# Side-chain substitutions at a nanobody interface with a Pseudomonas antitoxin

The target, a Pseudomonas antitoxin protein containing an Xre/MbcA/ParS-like toxin-binding domain, has the sequence: MLGTDTGQLSQVMVYKLTVKGFELKDVQDMLSISDLYSTNKIMSRIVGKSIRTIQRQGSSKQPAHLNSQQSAVAFQYAKVLEHATHVFGDQKLAEEWLGRPCKYLDGDVPLDVIDNPIGFQTVEDYLERIEYGVYQ

The starting binder, a 116-residue nanobody, has the sequence: QVQLVESGGGLVRTGGSLRLSCAASGSIFSSYLIKWYRQAPGLQREWIATIKHKERSVYASSVEGRFTGSRENEETVYLYLNNLEPEDTAVYYCEVWNPNRDVAYWGQGTQVTVSS

Predicted structure:
Amino acid sequence: MLGTDTGQLSQVMVYKLTVKGFELKDVQDMLSISDLYSTNKIMSRIVGKSIRTIQRQGSSKQPAHLNSQQSAVAFQYAKVLEHATHVFGDQKLAEEWLGRPCKYLDGDVPLDVIDNPIGFQTVEDYLERIEYGVYQ
Amino acid sequence: QVQLVESGGGLVRTGGSLRLSCAASGSIFSSYLIKWYRQAPGLQREWIATIKHKERSVYASSVEGRFTGSRENEETVYLYLNNLEPEDTAVYYCEVWNPNRDVAYWGQGTQVTVSS
Repeated sequence: MLGTDTGQLSQVMVYKLTVKGFELKDVQDMLSISDLYSTNKIMSRIVGKSIRTIQRQGSSKQPAHLNSQQSAVAFQYAKVLEHATHVFGDQKLAEEWLGRPCKYLDGDVPLDVIDNPIGFQTVEDYLERIEYGVYQ
Repeated sequence: QVQLVESGGGLVRTGGSLRLSCAASGSIFSSYLIKWYRQAPGLQREWIATIKHKERSVYASSVEGRFTGSRENEETVYLYLNNLEPEDTAVYYCEVWNPNRDVAYWGQGTQVTVSS
């Protein structure tokens, strides 16, 4: 995802990739692999009002890039989808869970909190707990 | 509606092996997260394994290396119990979890008794 294999990256490599900035095309490709992400305006959560500005920066010689903060949010979405797919063993099951209210989040939908770094970490923590059976 | 039946328990000597089965109505195991638990008399129910569809399964440290789970088909999941010890004596349960409803379904359990 995001023009690389995000599942095997160290935190230092992730930090460096987000500082460099993801290409807009790689983020668009990431969103397109998920029906859930494609239909829920996740691009606007990642780039906000900047989409037209980012598109104007691109050319055939120099692809458009997200800034560091937008790239961090894009990574959070990619990481959660990959991690949930790993935990549930199937992307459709992971998407069903991501798109529905969750008791662990006091009724919030996981998809709606991933753009917040604290929400992202909370979702990641719960996925780990689901995998190892610590919480039922 | 999900109906689960565990089977394959019994009496076995220390060092022995058993194969537990979890059978479900319909072809639901490809769509559900499946876990094994056990409960010894007087103790709380203990998680022992999470059986994944396409990923490596995970196990509690107390059984890792001795117990192995597998999905054999859409209707049956197995748990292979090897090198059994008296401390493994318990009722064994499978649980399926529906991610869309955040609710678990349990079978009635199968007794495993390990003698010295």

The site is largely helical. Target Phe88 and Ile130 offer hydrophobic surface, bordered by the polar His86, Glu96, Arg100 and Glu131. The binder meets it with all three complementarity-determining regions (CDRs) and framework Trp47. Numbering is sequential along each chain rather than by an antibody scheme.

All structures and binding effects described here are inferred by computation, not observed. Each round modifies the baseline, the best design so far, and is compared with it.

## 1. S31Y+K54N

The prediction is that S31Y+K54N strengthens binding. In CDR1, Ser31 only grazes target Leu93, whereas the larger Tyr31 packs against it. In CDR2, Asn54 replaces a loosely engaged lysine and hydrogen-bonds to the backbone of target Gly89, an interaction suited to a short amide. Either may contribute, and both enter the baseline.

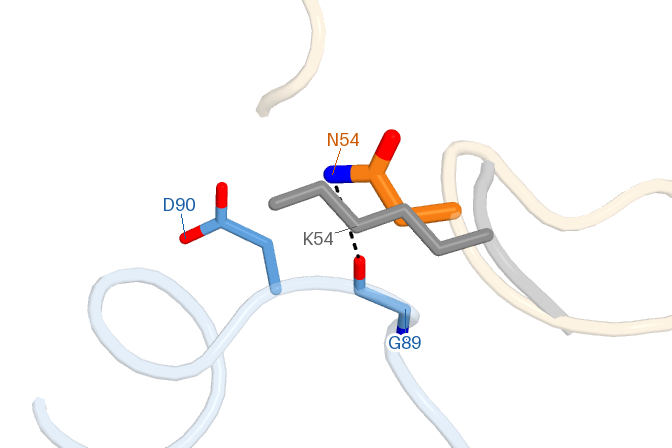
K54N beside target Gly89 and Asp90, with the old side chain gray, the new one orange and target residues blue. Throughout, dashed lines are the polar contacts of just the one model drawn; the text goes by what most predictions agree on, which may be fewer bonds.

## 2. V58E+N100D+R101E

V58E+N100D+R101E is predicted to render the binder much more potent at binding the target. In CDR3, Asp100 trades asparagine's contacts with target Glu96 for a salt bridge to target Arg100 and a backbone hydrogen bond to Lys103. Glu101 lies at the edge of that lysine, so acidic residues plausibly suit this basic loop.

The pose shifts, bringing binder Tyr31 against target Phe88, Glu96 and Arg100. There are apparent costs: CDR2 Glu58 replaces valine's packing with a like charge near target Glu131, and binder Trp47 and Thr50 lose their contacts. All three substitutions are carried forward.

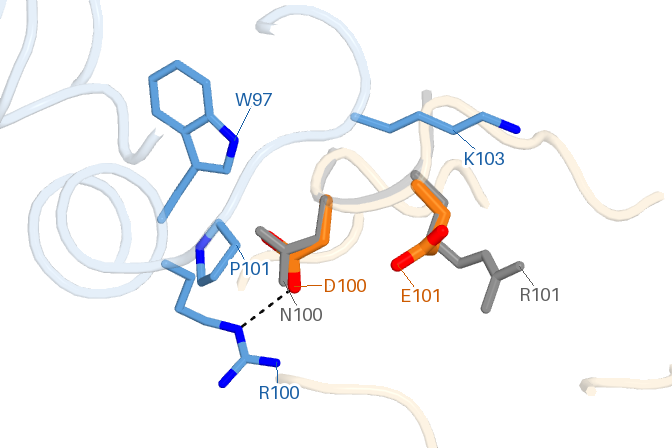
N100D and R101E near target Trp97, Arg100 and Lys103, with the old binder laid onto the new pose.

## 3. S30T+Y31L+K35E+D100N

For this binder, S30T+Y31L+K35E+D100N is expected to hinder binding severely. No reliable pose emerges. The variant gives up the broad ring packing of Tyr31, the amine with which Lys35 bonds to the target Ile130 backbone, and the charge of Asp100. Their separate effects are unresolved, and the baseline stands.

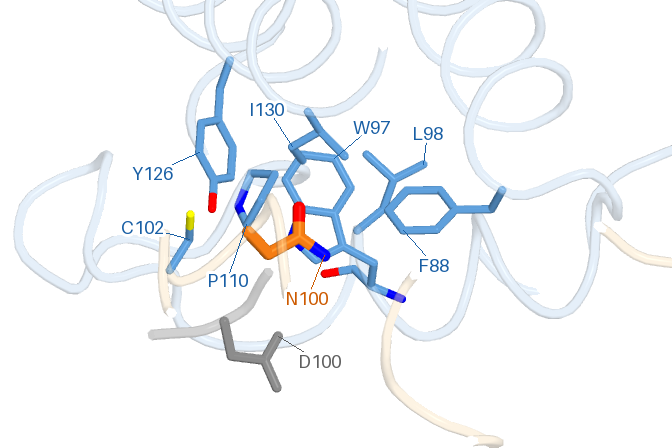
D100N with target Trp97, Cys102 and Tyr126, the variant laid onto the earlier design's pose.

## 4. E58S+A104S

Judged against the baseline, the E58S+A104S variant's predicted hold on the target is much looser. Ser58 replaces the like-charge pairing with a hydrogen bond to target Glu131, binder Trp47 and Thr50 regain their contacts, and CDR3 position 104 makes no stable contact in either form. Binder Leu33 does lose target Val87, and binder Trp97 its bond to target Tyr126, but the contacts do not readily explain so large a decline. Neither substitution is kept.

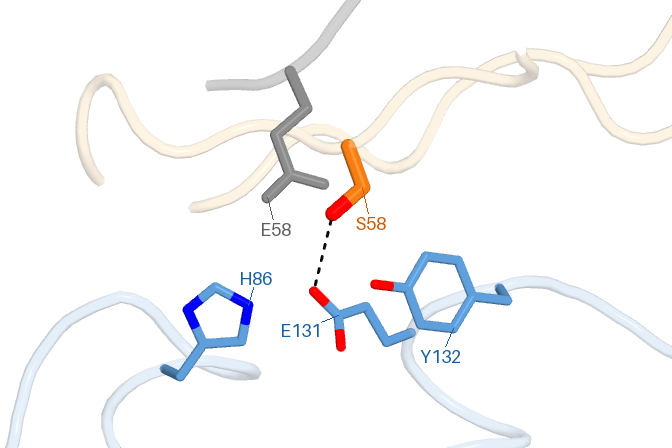
E58S beside target His86, Glu131 and Tyr132.

## 5. F29I+L33W

F29I+L33W yields a binder predicted to grip the target far less firmly than the baseline, with no dependable pose. In CDR1, Phe29 is peripheral, while Leu33 fits against target Val87, Phe88 and Ile130. An indole may be too large there, although losing Phe29 could also disturb the loop. The pair is discarded.

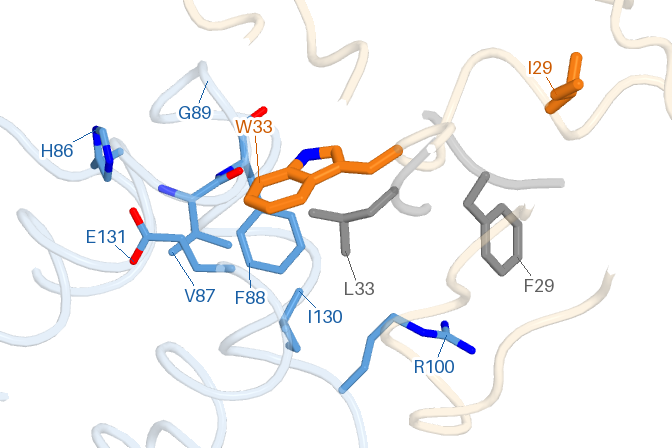
L33W and F29I with target Val87, Phe88, Arg100 and Ile130, the variant laid onto the earlier design's pose.

## 6. K52L+E58Q

The prediction is that K52L+E58Q greatly weakens binding. In CDR2, Lys52 donates a hydrogen bond to the target His86 backbone; leucine cannot, and merely brushes Phe88 and Gly89. Gln58 removes the like charge but only skims target Tyr135, and binder Leu33 loses target Val87. The baseline is retained.

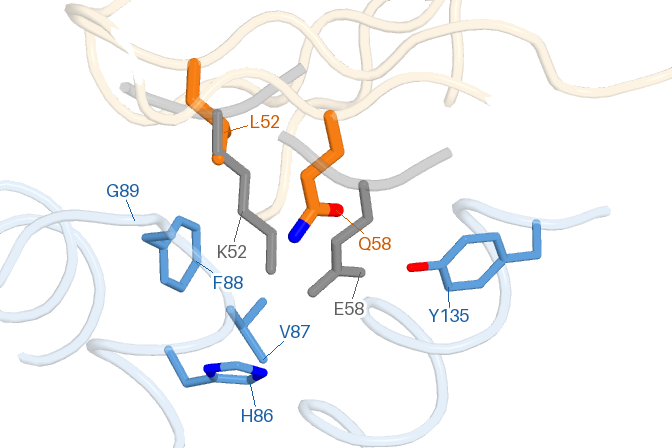
K52L and E58Q near target His86, Phe88, Gly89 and Tyr135.

## 7. L33R+P99S+D100F

L33R+P99S+D100F is expected to render the binder far less potent, and its placement becomes uncertain. Arg33 puts a charge where leucine meets hydrophobic surface, and Phe100 cannot form a salt bridge. Ser99 removes a rigid CDR3 proline that packs on target Phe88 and Trp97 and bonds through its backbone to Tyr126. None is adopted.

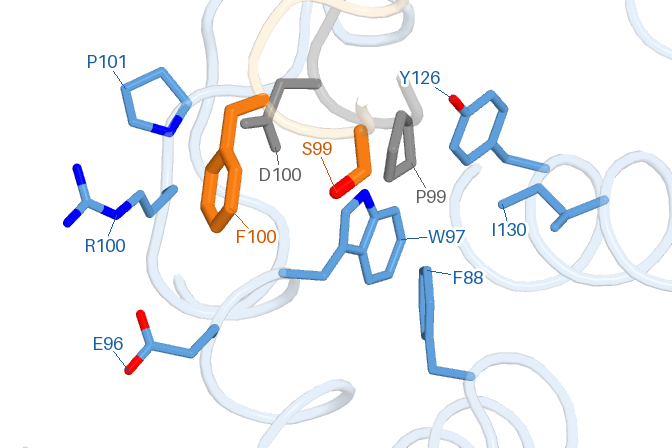
D100F and P99S near target Phe88, Trp97, Arg100 and Tyr126.

## 8. S30K+L33E+K52R+D100V

For this binder, S30K+L33E+K52R+D100V is predicted to hinder binding greatly. The complex is too uncertain to interpret. Glu33 would be costly to bury against target Phe88 and Ile130, and Val100 forfeits the charge pairing with target Arg100. These changes obscure any effect of Arg52 or the peripheral Lys30, and the baseline stays.

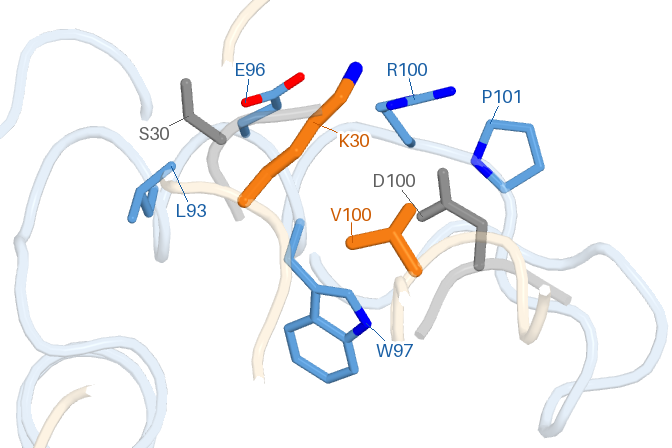
D100V and S30K near target Leu93, Glu96 and Arg100.

## 9. S30A+L33Y+D102G

Against the baseline, the S30A+L33Y+D102G variant's computed hold is far looser, with no credible pose. Tyr33 may crowd the space that leucine fills. In CDR3, Gly102 adds flexibility and removes aspartate's hydrogen bond to target Tyr126 and salt bridge to Arg129. Ala30 alters only a marginal contact. The variant is set aside.

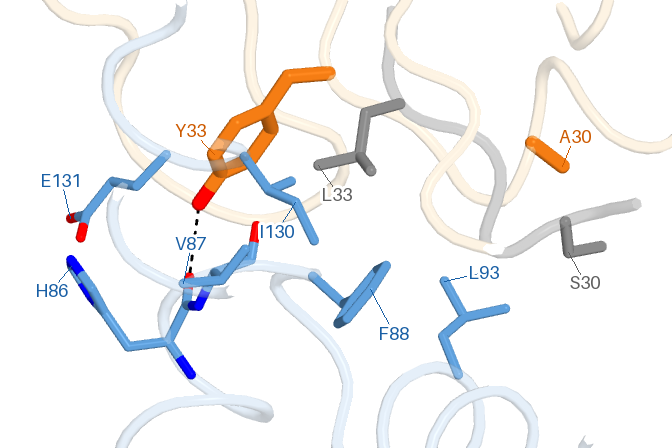
L33Y and S30A near target Val87, Phe88, Leu93 and Ile130.

## 10. L33I+K52E+E101D

L33I+K52E+E101D yields a binder expected to grip much less firmly. Ile33, an isomer of leucine, packs on target Val134 instead of Val87, Phe88 and Ile130, suggesting that shape matters as well as hydrophobicity. Glu52 loses the bond to target His86, while Asp101 remains marginal. Binder Lys35 and Trp97 also lose hydrogen bonds, and the baseline is unchanged.

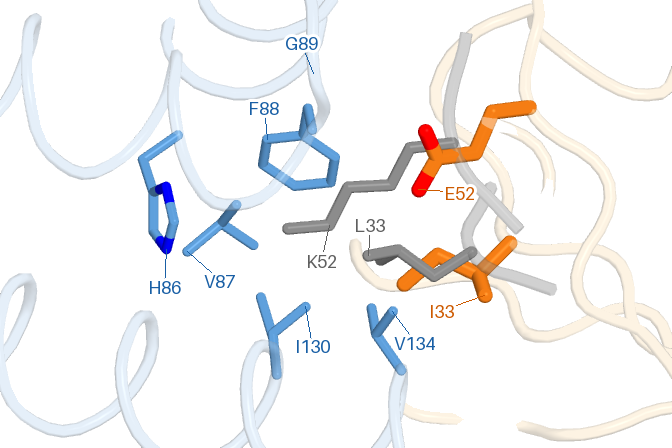
L33I and K52E near target His86, Phe88, Ile130 and Val134.

## 11. L33V+R56K+N98T+E101L

The prediction is that L33V+R56K+N98T+E101L sharply weakens binding. No trustworthy pose is obtained. Valine may be too short to fill the place of Leu33, but the variant also replaces CDR2 Arg56, which rests on target Gly89, and two lightly engaged CDR3 residues. All four substitutions are dropped.

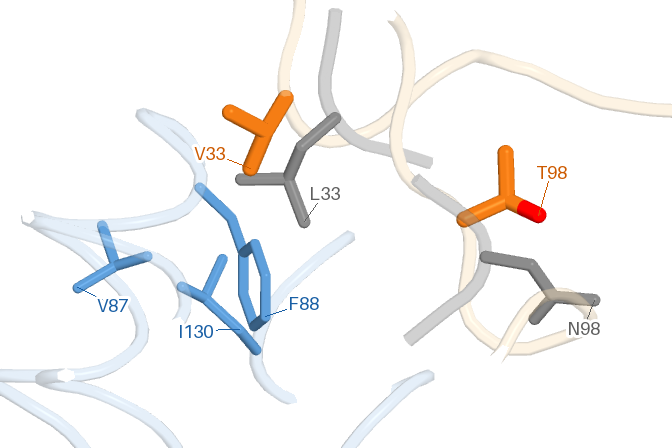
L33V and N98T with target Val87, Phe88 and Ile130.

## 12. Y31W+H53W

Y31W+H53W is predicted to render the binder less potent. Tyr31 packs on target Phe88, Leu93, Glu96, Trp97 and Arg100 and hydrogen-bonds to the last, whereas Trp31 keeps only the Arg100 packing. In CDR2, Trp53 engages target Leu93 less than histidine does. The larger rings apparently fit less well, and the baseline remains.

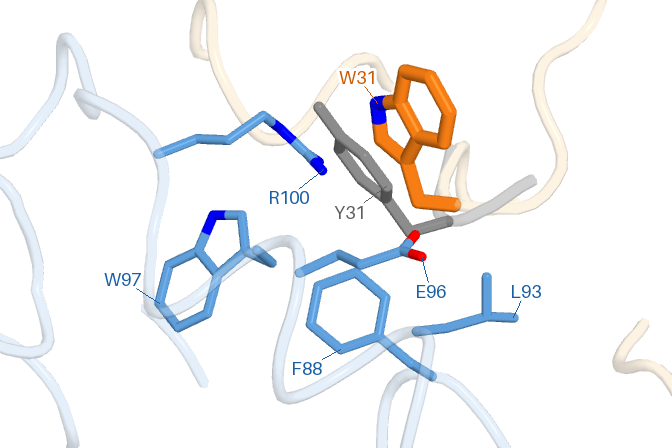
Y31W beside target Phe88, Leu93, Glu96, Trp97 and Arg100.

## 13. P99F+D100E

For this binder, P99F+D100E is expected to hinder binding severely, leaving the pose undetermined. Glu100 preserves the negative charge but lengthens its reach, while Phe99 exchanges a compact backbone constraint for aromatic bulk. Retaining charge and hydrophobicity thus seems insufficient in this part of CDR3. Neither is kept.

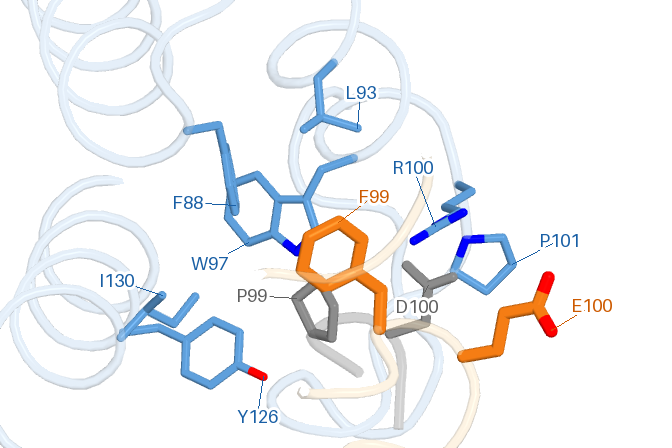
P99F and D100E near target Phe88, Trp97, Arg100 and Tyr126.

## 14. F29L+K52L+P99L

Relative to the baseline, the F29L+K52L+P99L variant's predicted hold is much looser, and it cannot be placed reliably. Leu29 shrinks a peripheral side chain, Leu52 cannot bond to target His86, and Leu99 lacks the ring that probably shapes CDR3 against target Phe88 and Trp97. The baseline stands.

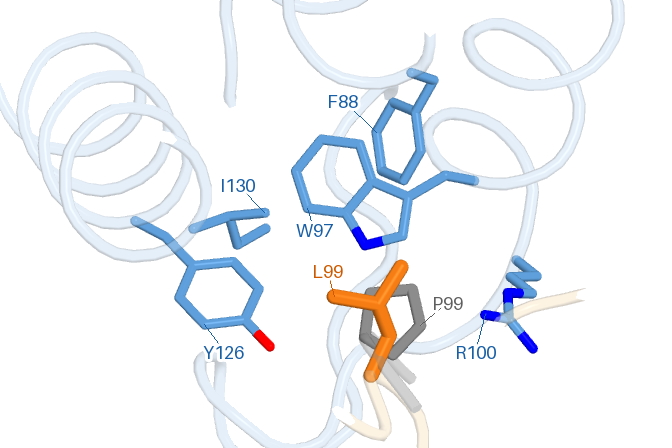
P99L near target Phe88, Trp97 and Tyr126.

## 15. P99L+D100L

P99L+D100L yields a binder computed to grip far less firmly. Again no convincing pose results, this time with Lys52 intact. The adjacent leucines remove both the proline constraint and the salt bridge to target Arg100, and may distort the backbone that bonds to target Tyr126 and Lys103. The pair is rejected.

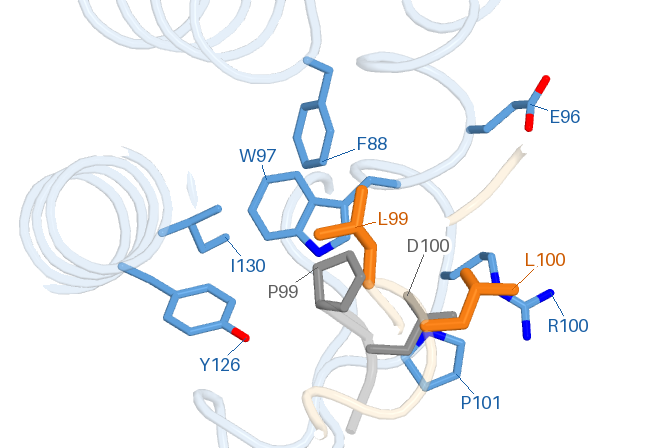
P99L and D100L with target Phe88, Trp97 and Arg100, the variant laid onto the earlier design's pose.

## 16. K35E+N54Y+E58Q+P99L

The prediction is that K35E+N54Y+E58Q+P99L greatly weakens binding, with no well-defined pose. Besides losing Pro99, the variant places an acid where Lys35 donates to the target Ile130 backbone, and a bulky ring where Asn54 bonds to target Asp90. Any charge relief from Gln58 is not enough, and the baseline is retained.

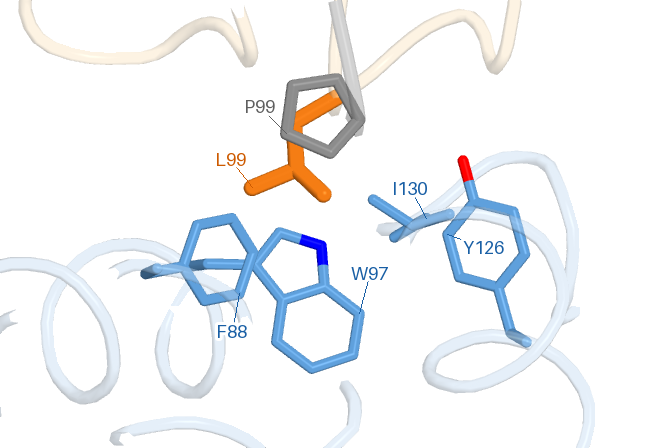
P99L with target Phe88, Trp97 and Tyr126, the variant laid onto the earlier design's pose.

## 17. I34R+E58S+D100S+D102Y

I34R+E58S+D100S+D102Y is predicted to render the binder more potent. Tyr102 gives up the salt bridge to target Arg129 but packs on target Tyr104 and Tyr126 and bonds to the Gln136 backbone. Ser100 also forfeits a salt bridge while keeping the backbone bond to target Lys103, so neither charge pair appears essential in this setting.

Ser58 hydrogen-bonds to target Glu131, as in round 4 but with the opposite overall outcome. CDR1 position 34 has no stable target contact before or after. Binder Lys35, Tyr37 and Trp47 gain contacts with target Tyr135, Gly133 and Tyr132, respectively. No substitution can be credited alone, and all four enter the baseline.

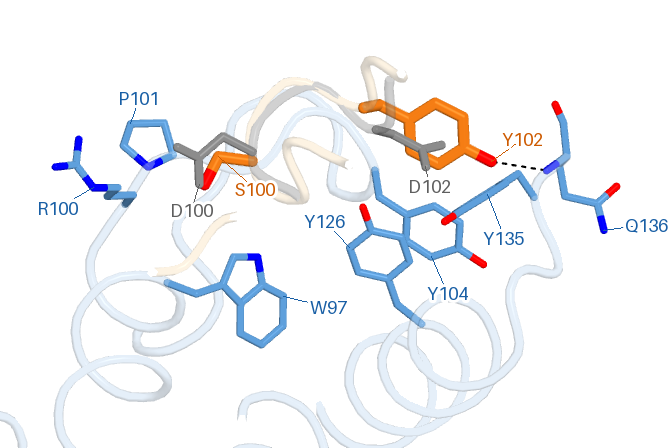
D102Y and D100S near target Arg100, Tyr104, Tyr126 and Gln136.

## 18. H53Q+A104S

For this binder, H53Q+A104S is predicted to be roughly binding-neutral. Gln53 loosens histidine's packing on target Leu93, and Ser104 just reaches target Tyr135. Binder Lys35 gains packing on that tyrosine, Tyr102 moves its backbone partner from target Gln136 to Tyr135, and Tyr37 loses its bond to target Gly133. These changes may offset one another, and the baseline stays.

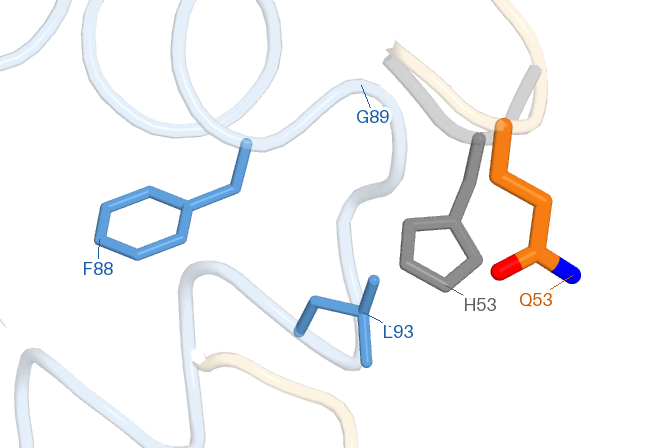
H53Q near target Phe88, Gly89 and Leu93.

## The resulting design and the demands of the site

The best design is that of round 17, with the sequence: QVQLVESGGGLVRTGGSLRLSCAASGSIFSYYLRKWYRQAPGLQREWIATIKHNERSSYASSVEGRFTGSRENEETVYLYLNNLEPEDTAVYYCEVWNPSEYVAYWGQGTQVTVSS

It carries S31Y+I34R+K54N+V58S+N100S+R101E+D102Y relative to the start. Its interface is modelled with confidence, and its predicted binding is far stronger than the starting nanobody's.

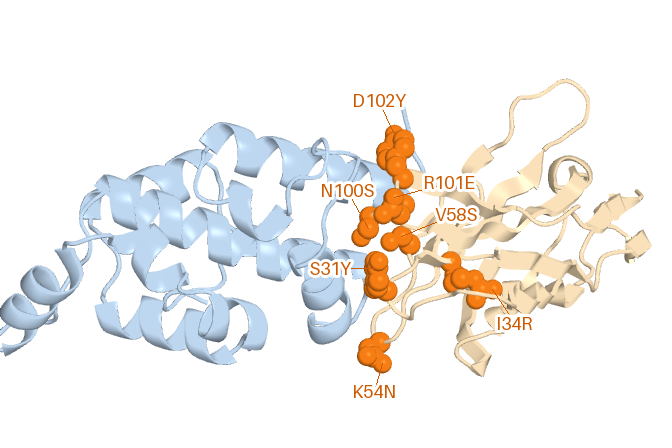
The final complex, with the target pale blue, the binder pale orange and side chains that differ from the start as orange spheres.

The predictions favor a closely fitted hydrophobic core. Binder Tyr31, Leu33 and Pro99 converge on target Phe88, while binder Trp97 covers target Ile130 and Tyr135. Tyrosine also suits binder position 102, against target Tyr104 and Tyr126, and framework Trp47 rests on target Tyr132.

Around this core, they favor hydrogen-bond donors: Lys35 for the target Ile130 backbone, Lys52 for target His86 and Glu131, and Asn54 for target Gly89 and Asp90. At binder position 100, the short polar aspartate and serine both accompany the backbone bond to target Lys103. Serine at binder position 58 can bond to target Glu131, although its benefit is not established.

The predictions argue against replacing binder Leu33, Pro99 or Lys52, reversing the charge of Lys35, enlarging positions 31 and 53 to tryptophan, or placing hydrophobic side chains at position 100. Because substitutions always came in groups, these are recurring or suggestive associations rather than isolated effects.